Student: What is the target, and where does the binder sit on it?

Tutor: It is the HTH iclR-type domain of the transcriptional coactivator nsrH, from Aspergillus novofumigatus. The site combines helices and loops, and a 93-residue minibinder meets it with its second and third helices. Every complex here is modelled, and every binding outcome is a prediction rather than a measurement.

Student: The target sequence is: ASQVSEILACLRWLGEFQILACIPLMGSAPIKDIADLTNVPESRLRRIIRLTATAGFLREPERDHVAHTPL

The starting binder is: NILEEAGEILEELLKKVKKLLAEIEDPEARRYVRELKRQLETMVNDHAPQAEDMKNSPKKQKRYFKMVKGDKEFVNDKMPEIREFVARKAAAQ

Here is the predicted structure of the unmutated complex.
């Protein structure tokens, strides 16, 4: 599958499991905490966050943390 | 109930941000507020607090509520900053 198709699948997954609603508006949160809060596997969440961060839809401001992109 | 309170907080914040967006004309400030509005709409419309696991876990409920309270503090602090920015830019003309 194309890189665009893979990123769209990742964004669909993030929406399906309500990940975005659990990321604070300011600062970052540990991926582990978000995985626990949303009841998804941490390893899968980490991979999806990394892919979407590479595409610029989310950020990894430090190891194993996730944040919204800057405004 | 703590999840209901979190939802009310988010809805109140969204109302405040929508009102601010309607009041400002500066393009840079409007872009920022529009994105903030979009992020708040995602939080208000998602169903994460209604998940069965969340309803049965006081620990997860407290963690979610803490995040929402942090968001409330952020938005409340940011709105005056935006108004001040717009006011200073207008005064510089």
């Amino acid at each position: 599958a194309s890189q665009v198709s893979e990123i769209l699948a990742c964004l669909r997954w993030l929406g399906e499991f309500q990940i975005l609603a659990c990321i604070p508006l300011m600062g970052s949160a540990p991926i582990k905490d978000i995985a626990d809060l949303t009841n998804v596997p941490e390893s899968r969440l980490r991979r999806i966050i990394r892919l979407t961060a590479t595409a610029g839809f989310l950020r990894e401001p430090e190891r194993d943390h996730v944040a919204h992109t800057p405004l | 109930n703590i999840l209901e309170e979190a939802g009310e907080i988010l809805e109140e914040l969204l109302k405040k941000v929508k009102k601010l967006l309607a009041e400002i004309e500066d393009p840079e400030a409007r872009r920022y507020v529009r994105e903030l509005k979009r992020q708040l709409e995602t939080m208000v419309n998602d169903h994460a607090p209604q998940a069965e696991d969340m309803k049965n876990s006081p620990k997860k409920q407290k963690r979610y509520f803490k995040m929402v309270k942090g968001d409330k503090e952020f938005v409340n602090d940011k709105m005056p900053e935006i108004r001040e920015f717009v006011a200073r830019k207008a005064a510089a003309q």

What does the binder mutation R31→W do?

Tutor: It underperforms the start in silico. R31, on helix 2, has no lasting contact with the target, and with tryptophan the binder cannot be placed reliably. The contacts do not explain why. The start remains the running best.

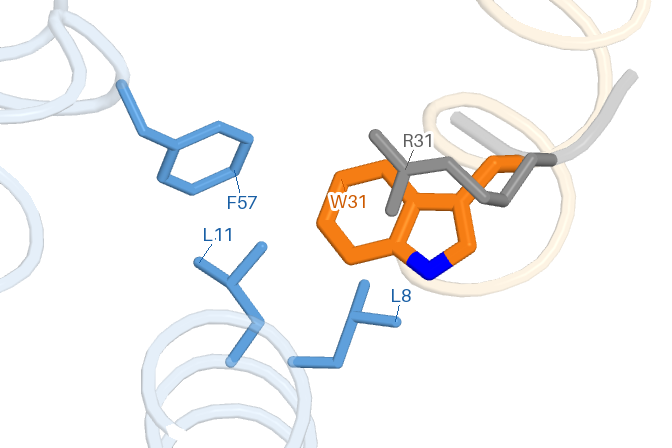
R31→W with target L8, L11 and F57, showing the old side chain in gray, the new one in orange and target residues in blue. Dashes in these pictures mark polar contacts in a single prediction; the description keeps to bonds found in a majority of the models.

Student: What about Q50→L, on the same helix?

Tutor: It outperforms the start by a wide margin in silico and becomes the running best. Q50 makes no consistent contact, whereas L50 rests against target Q18 and C22. Binder K60 also gains a hydrogen bond to target N39. Leucine probably covers a patch that polar glutamine is poorly suited to bury.

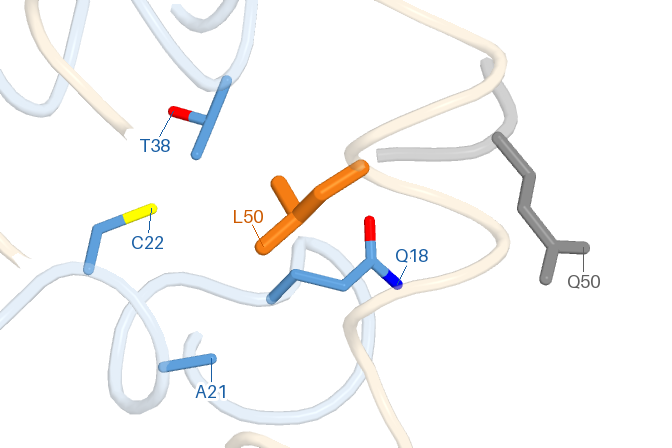
Q50→L with target Q18, A21, C22 and T38.

Student: And if the next step is L50→Y?

Tutor: That underperforms the running best badly in silico. Leucine's fit against target Q18 and C22 gives way to a complex with no dependable arrangement. The spot seems to suit a moderately sized nonpolar group, with glutamine too polar and tyrosine too bulky. L50 stays.

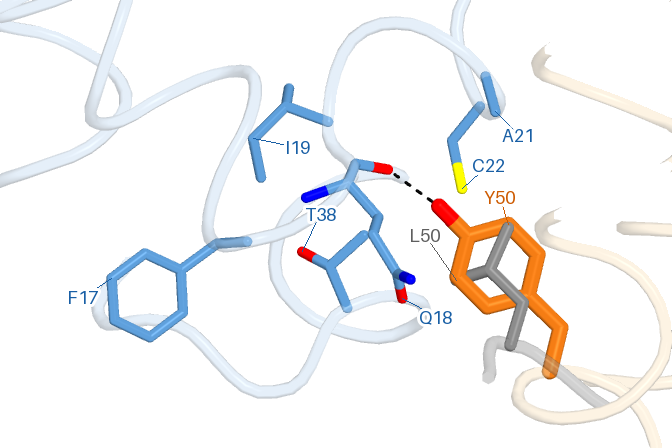
L50→Y with target F17, Q18, I19, A21, C22 and T38.

Student: How does M67→D fare on helix 3?

Tutor: In silico it underperforms by a long way, so methionine is kept. M67 lies across target C22, I23 and P24, while the aspartate variant has no convincing placement. A short, charged side chain is probably a poor cover for that nonpolar surface.

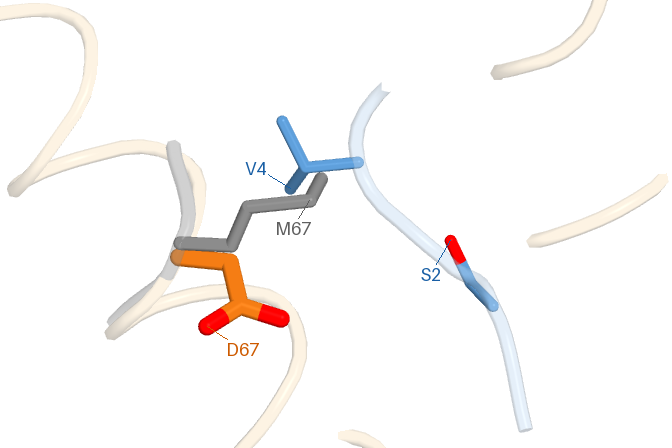
M67→D with target S2 and V4.

Student: Farther along that helix, what does V75→K do?

Tutor: It also greatly underperforms in silico and is dropped. V75 only grazes target L25, yet lysine leaves the binder's position uncertain. So little contact is at stake that the cost may come from putting a charge beside L25 or disturbing the binder's own packing.

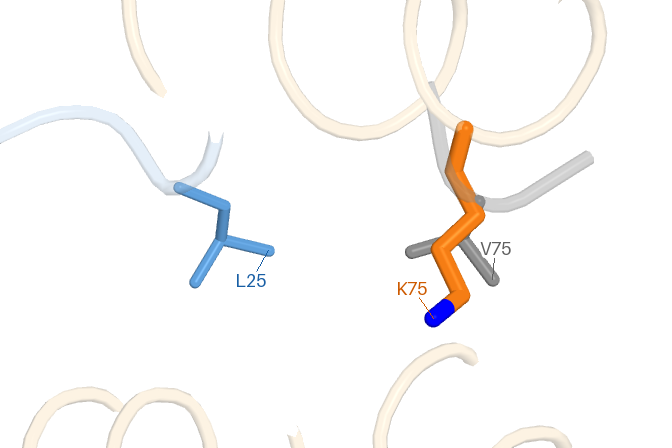
V75→K with target L25.

Student: What happens with Q39→L/D71→Q?

Tutor: The pair underperforms in silico and is not kept. On helix 2, Q39 touches target H68, whereas L39 leans on target L25. On helix 3, D71 touches L25 and hydrogen-bonds to its backbone. Q71 does both, adding contact with target P24 and a bond to the I23 backbone. However, binder L36 shifts from target L25 to L71, binder L40 loses L25, and binder E35 loses L71. Those losses may outweigh the gains, but neither mutation can be blamed alone.

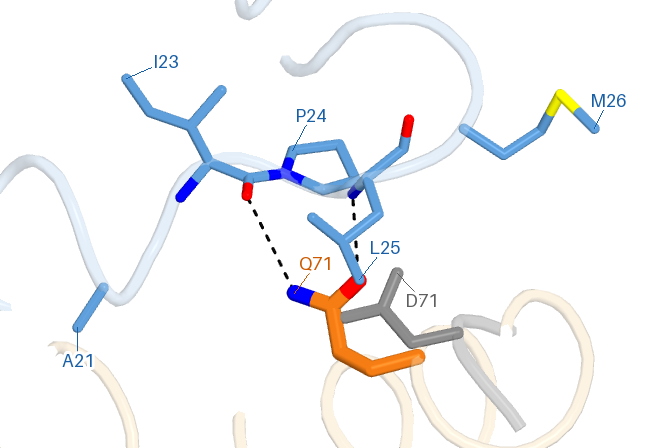
D71→Q with target A21, I23, P24, L25 and M26.

Student: And D71→V by itself?

Tutor: It underperforms heavily in silico, with no reliable bound arrangement, so D71 stays. A valine side chain cannot reproduce aspartate's hydrogen bond to the target L25 backbone, which suggests that this bond helps position helix 3.

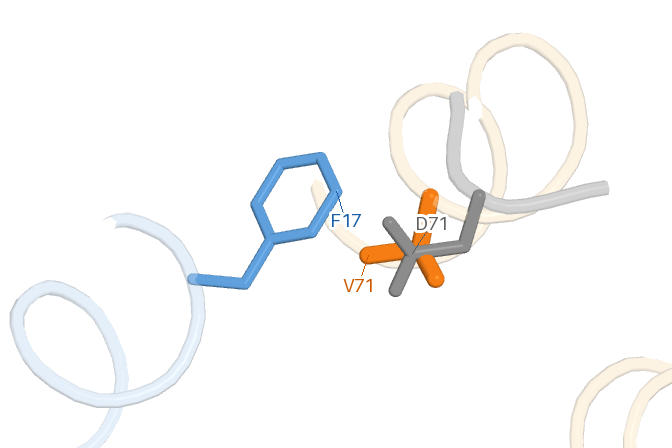
D71→V with target F17.

Student: What about Q39→S/D71→Y?

Tutor: This step underperforms sharply in silico and is set aside. The contacts with target H68 and L25 give way to an uncertain placement. Serine may be too short and tyrosine too large for the space by the loop, though their effects cannot be separated.

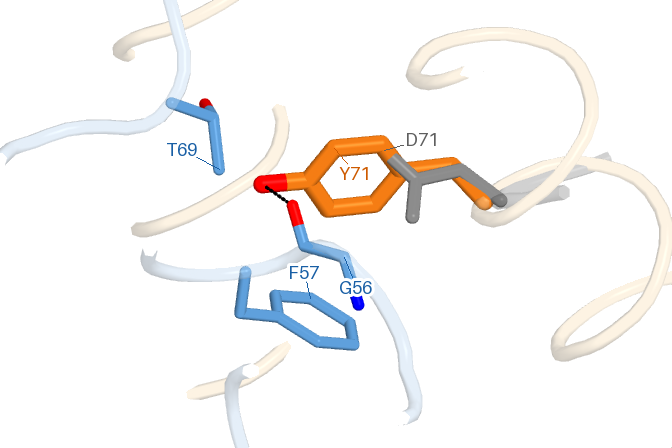
D71→Y with target G56, F57 and T69.

Student: How does F74→L compare with the running best?

Tutor: It underperforms in silico, so F74 remains. Both side chains reach from helix 3 to target L25 and M26. Binder Y32 gains contact with M26, but target D36 loses its packing with binder K60 and its salt bridge with binder R63. The broader aromatic ring may seat the whole helix better.

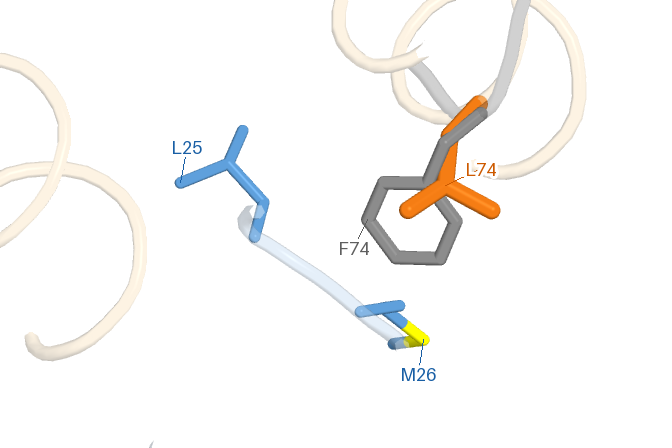
F74→L with target L25 and M26.

Student: What does the charge reversal E35→K do on helix 2?

Tutor: It outperforms the running best in silico and is carried forward with L50. E35 simply rests against target L71. K35 keeps that contact and hydrogen-bonds to target T69 and the backbone of P70. The likely advantage is that lysine can donate hydrogen bonds to the loop's oxygens, which charged glutamate cannot.

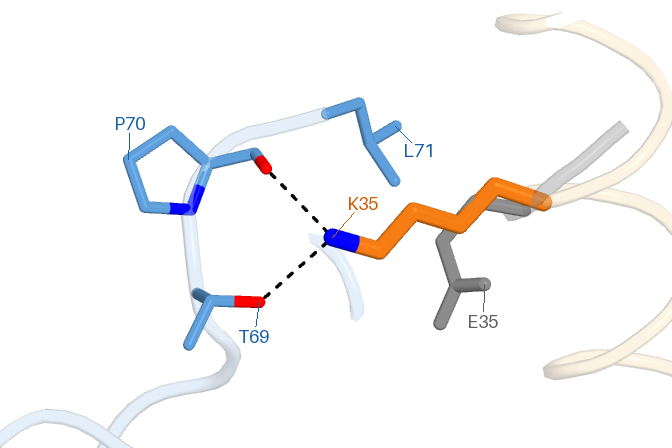
E35→K with target T69, P70 and L71.

Student: And R63→H, on helix 3?

Tutor: It comes out about level in silico and is not adopted. In the current running best, R63 lies against target D33 and L37, and histidine does likewise. Binder K35 adds a bond to the target T69 backbone, without evident benefit.

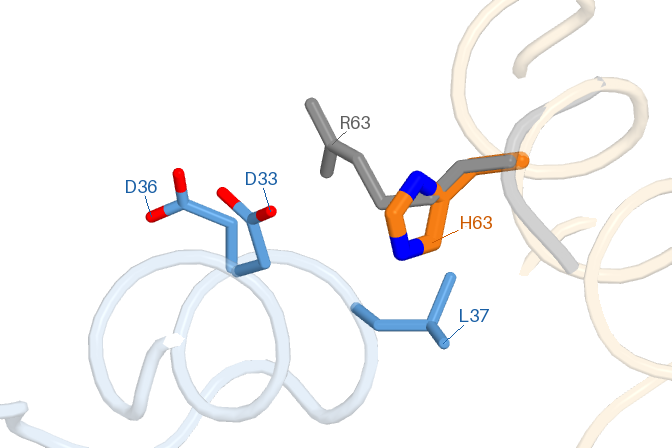
R63→H with target D33, D36 and L37.

Student: What comes of P49→Y on helix 2?

Tutor: Performance in silico is essentially unchanged, so P49 stays. Either residue touches target Q18. Binder Q39 gains hydrogen bonds to target H68 and the L20 backbone, and binder T42 meets target A21, but K35 loses its bond to target P70. These changes may offset each other.

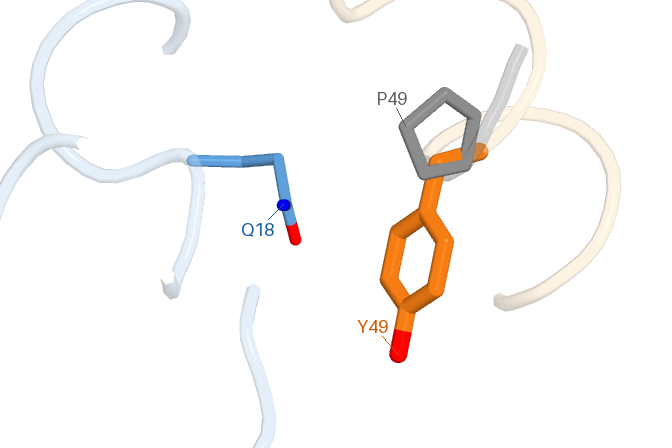
P49→Y with target Q18.

Student: How about D46→T/D53→K, also on helix 2?

Tutor: Together they roughly match the running best in silico, and neither is kept. T46 touches target Q18 and A21 just as D46 does. D53 only brushes target Q18 and N39, whereas K53 hydrogen-bonds to Q18 and the F17 and T38 backbones, and rests against T38. Binder K35 trades its backbone bond at target P70 for ones at T69 and L71, and Q39 bonds to the target L20 backbone. Meanwhile binder Y32 loses target L71, and K60 loses target L37. Extra hydrogen bonds need not improve predicted binding, perhaps because they replace bonds to water.

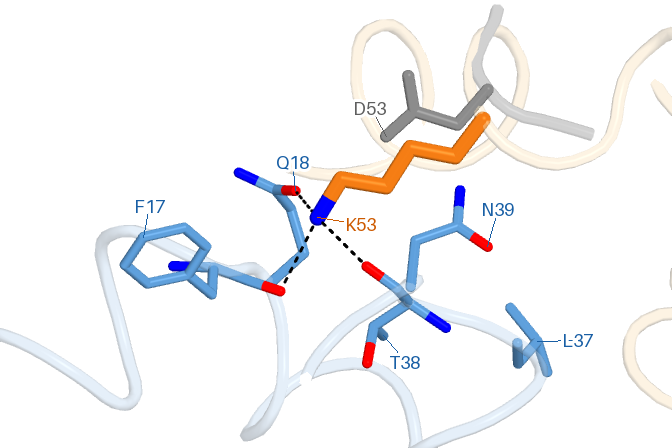
D53→K with target F17, Q18, L37, T38 and N39.

Student: What does K60→W/Y64→L do on helix 3?

Tutor: It underperforms severely in silico, leaving no trustworthy placement, and is dropped. K60 touches target L37 and hydrogen-bonds to target N39 and the D36 backbone, while Y64 just skims L37. Losing lysine's bonds is a plausible cause, but the change at 64 could matter too.

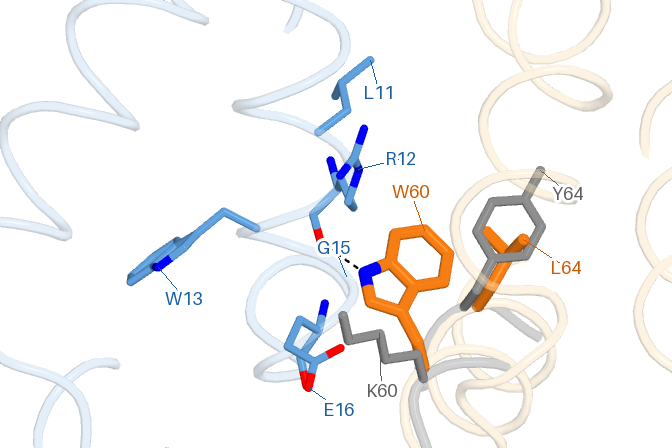
K60→W/Y64→L with target L11, R12, W13, G15 and E16.

Student: And R63→N?

Tutor: It about ties in silico, so R63 remains. Asparagine gives up arginine's contacts with target D33 and L37. Binder Q39 gains bonds to target L20 and H68, while K35 loses its bond to target P70 and K60 its bond to target N39. Taken with the histidine result, this suggests position 63 contributes little.

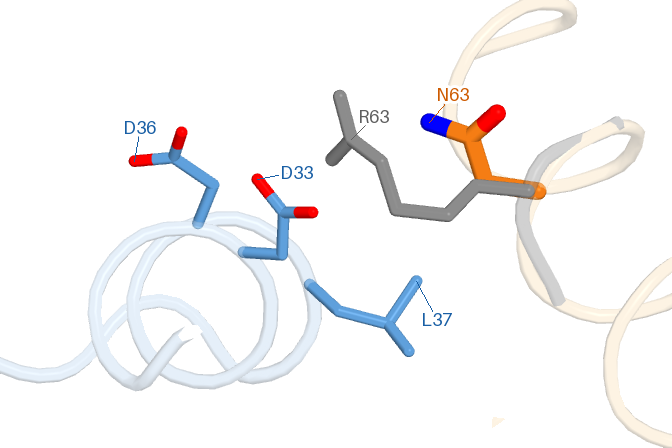
R63→N with target D33, D36 and L37.

Student: How does Y32→I/M43→E fare on helix 2?

Tutor: The pair outperforms in silico, and both mutations join the running best. I32 touches target L71 as tyrosine does, and E43 touches target A21 as methionine does. The gains lie elsewhere: binder K35 bonds to the target T69 backbone, and Q39 to target H68 and the L20 backbone. The helix may settle better, but these bonds also appear in steps that merely tie, so they do not fully explain the result. Neither mutation can take the credit alone.

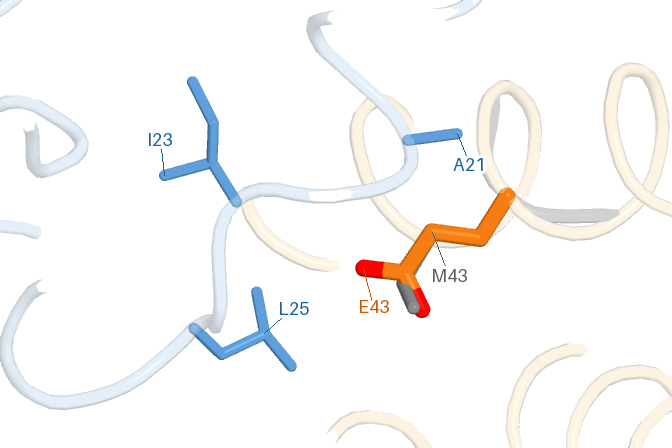
M43→E with target A21, I23 and L25.

Student: What about V75→I?

Tutor: It makes no appreciable difference in silico, and V75 is retained. Isoleucine turns valine's glancing contact with target L25 into fuller packing. Given the lysine result, staying nonpolar seems to matter more here than added reach.

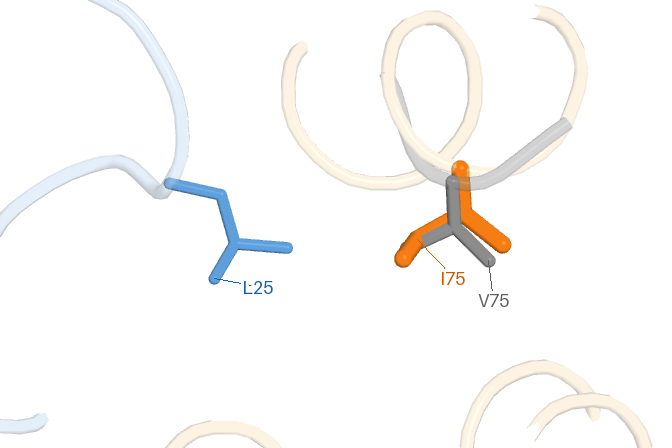
V75→I with target L25.

Student: Which design is best overall?

Tutor: The one carrying Y32→I/E35→K/M43→E/Q50→L, which far outperforms the start in silico and has a confidently predicted interface. Its sequence is: NILEEAGEILEELLKKVKKLLAEIEDPEARRIVRKLKRQLETEVNDHAPLAEDMKNSPKKQKRYFKMVKGDKEFVNDKMPEIREFVARKAAAQ

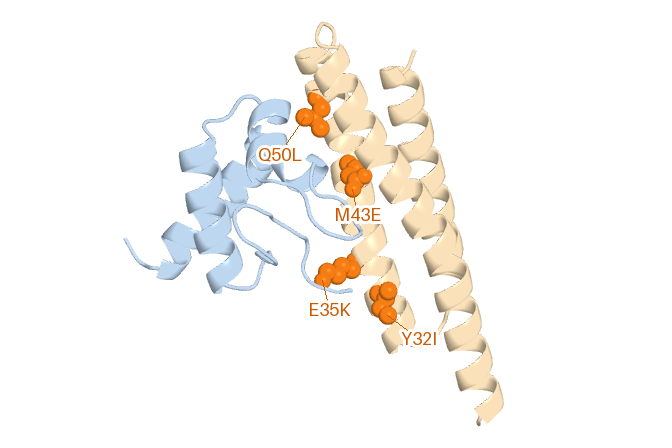
The whole final complex, with the target in pale blue, the binder in pale orange and side chains that differ from the start as orange spheres.

Student: So what does this target want from a binder?

Tutor: The predictions favor nonpolar side chains of suitable size at the centre: binder L50 against target Q18 and C22, M67 over target C22 and P24, and aromatic F74 against target L25 and M26. Around them, they favor hydrogen bonds from lysine at 35 to target T69 and P70, and from aspartate at 71 to the target L25 backbone. K60 by target D36 and N39, Q39 by target L20 and H68, and I32 with E43 also belong to the favored design, though the evidence for them comes from paired mutations.

Binder positions 49 and 63, and 46 and 53 together, tolerate the replacements tried. The predictions argue against tryptophan at 31, glutamine or tyrosine at 50, aspartate at 67, valine at 71, leucine at 74 and lysine at 75. Broadly, they favor keeping the nonpolar patches snugly covered while polar side chains reach the target's exposed backbone.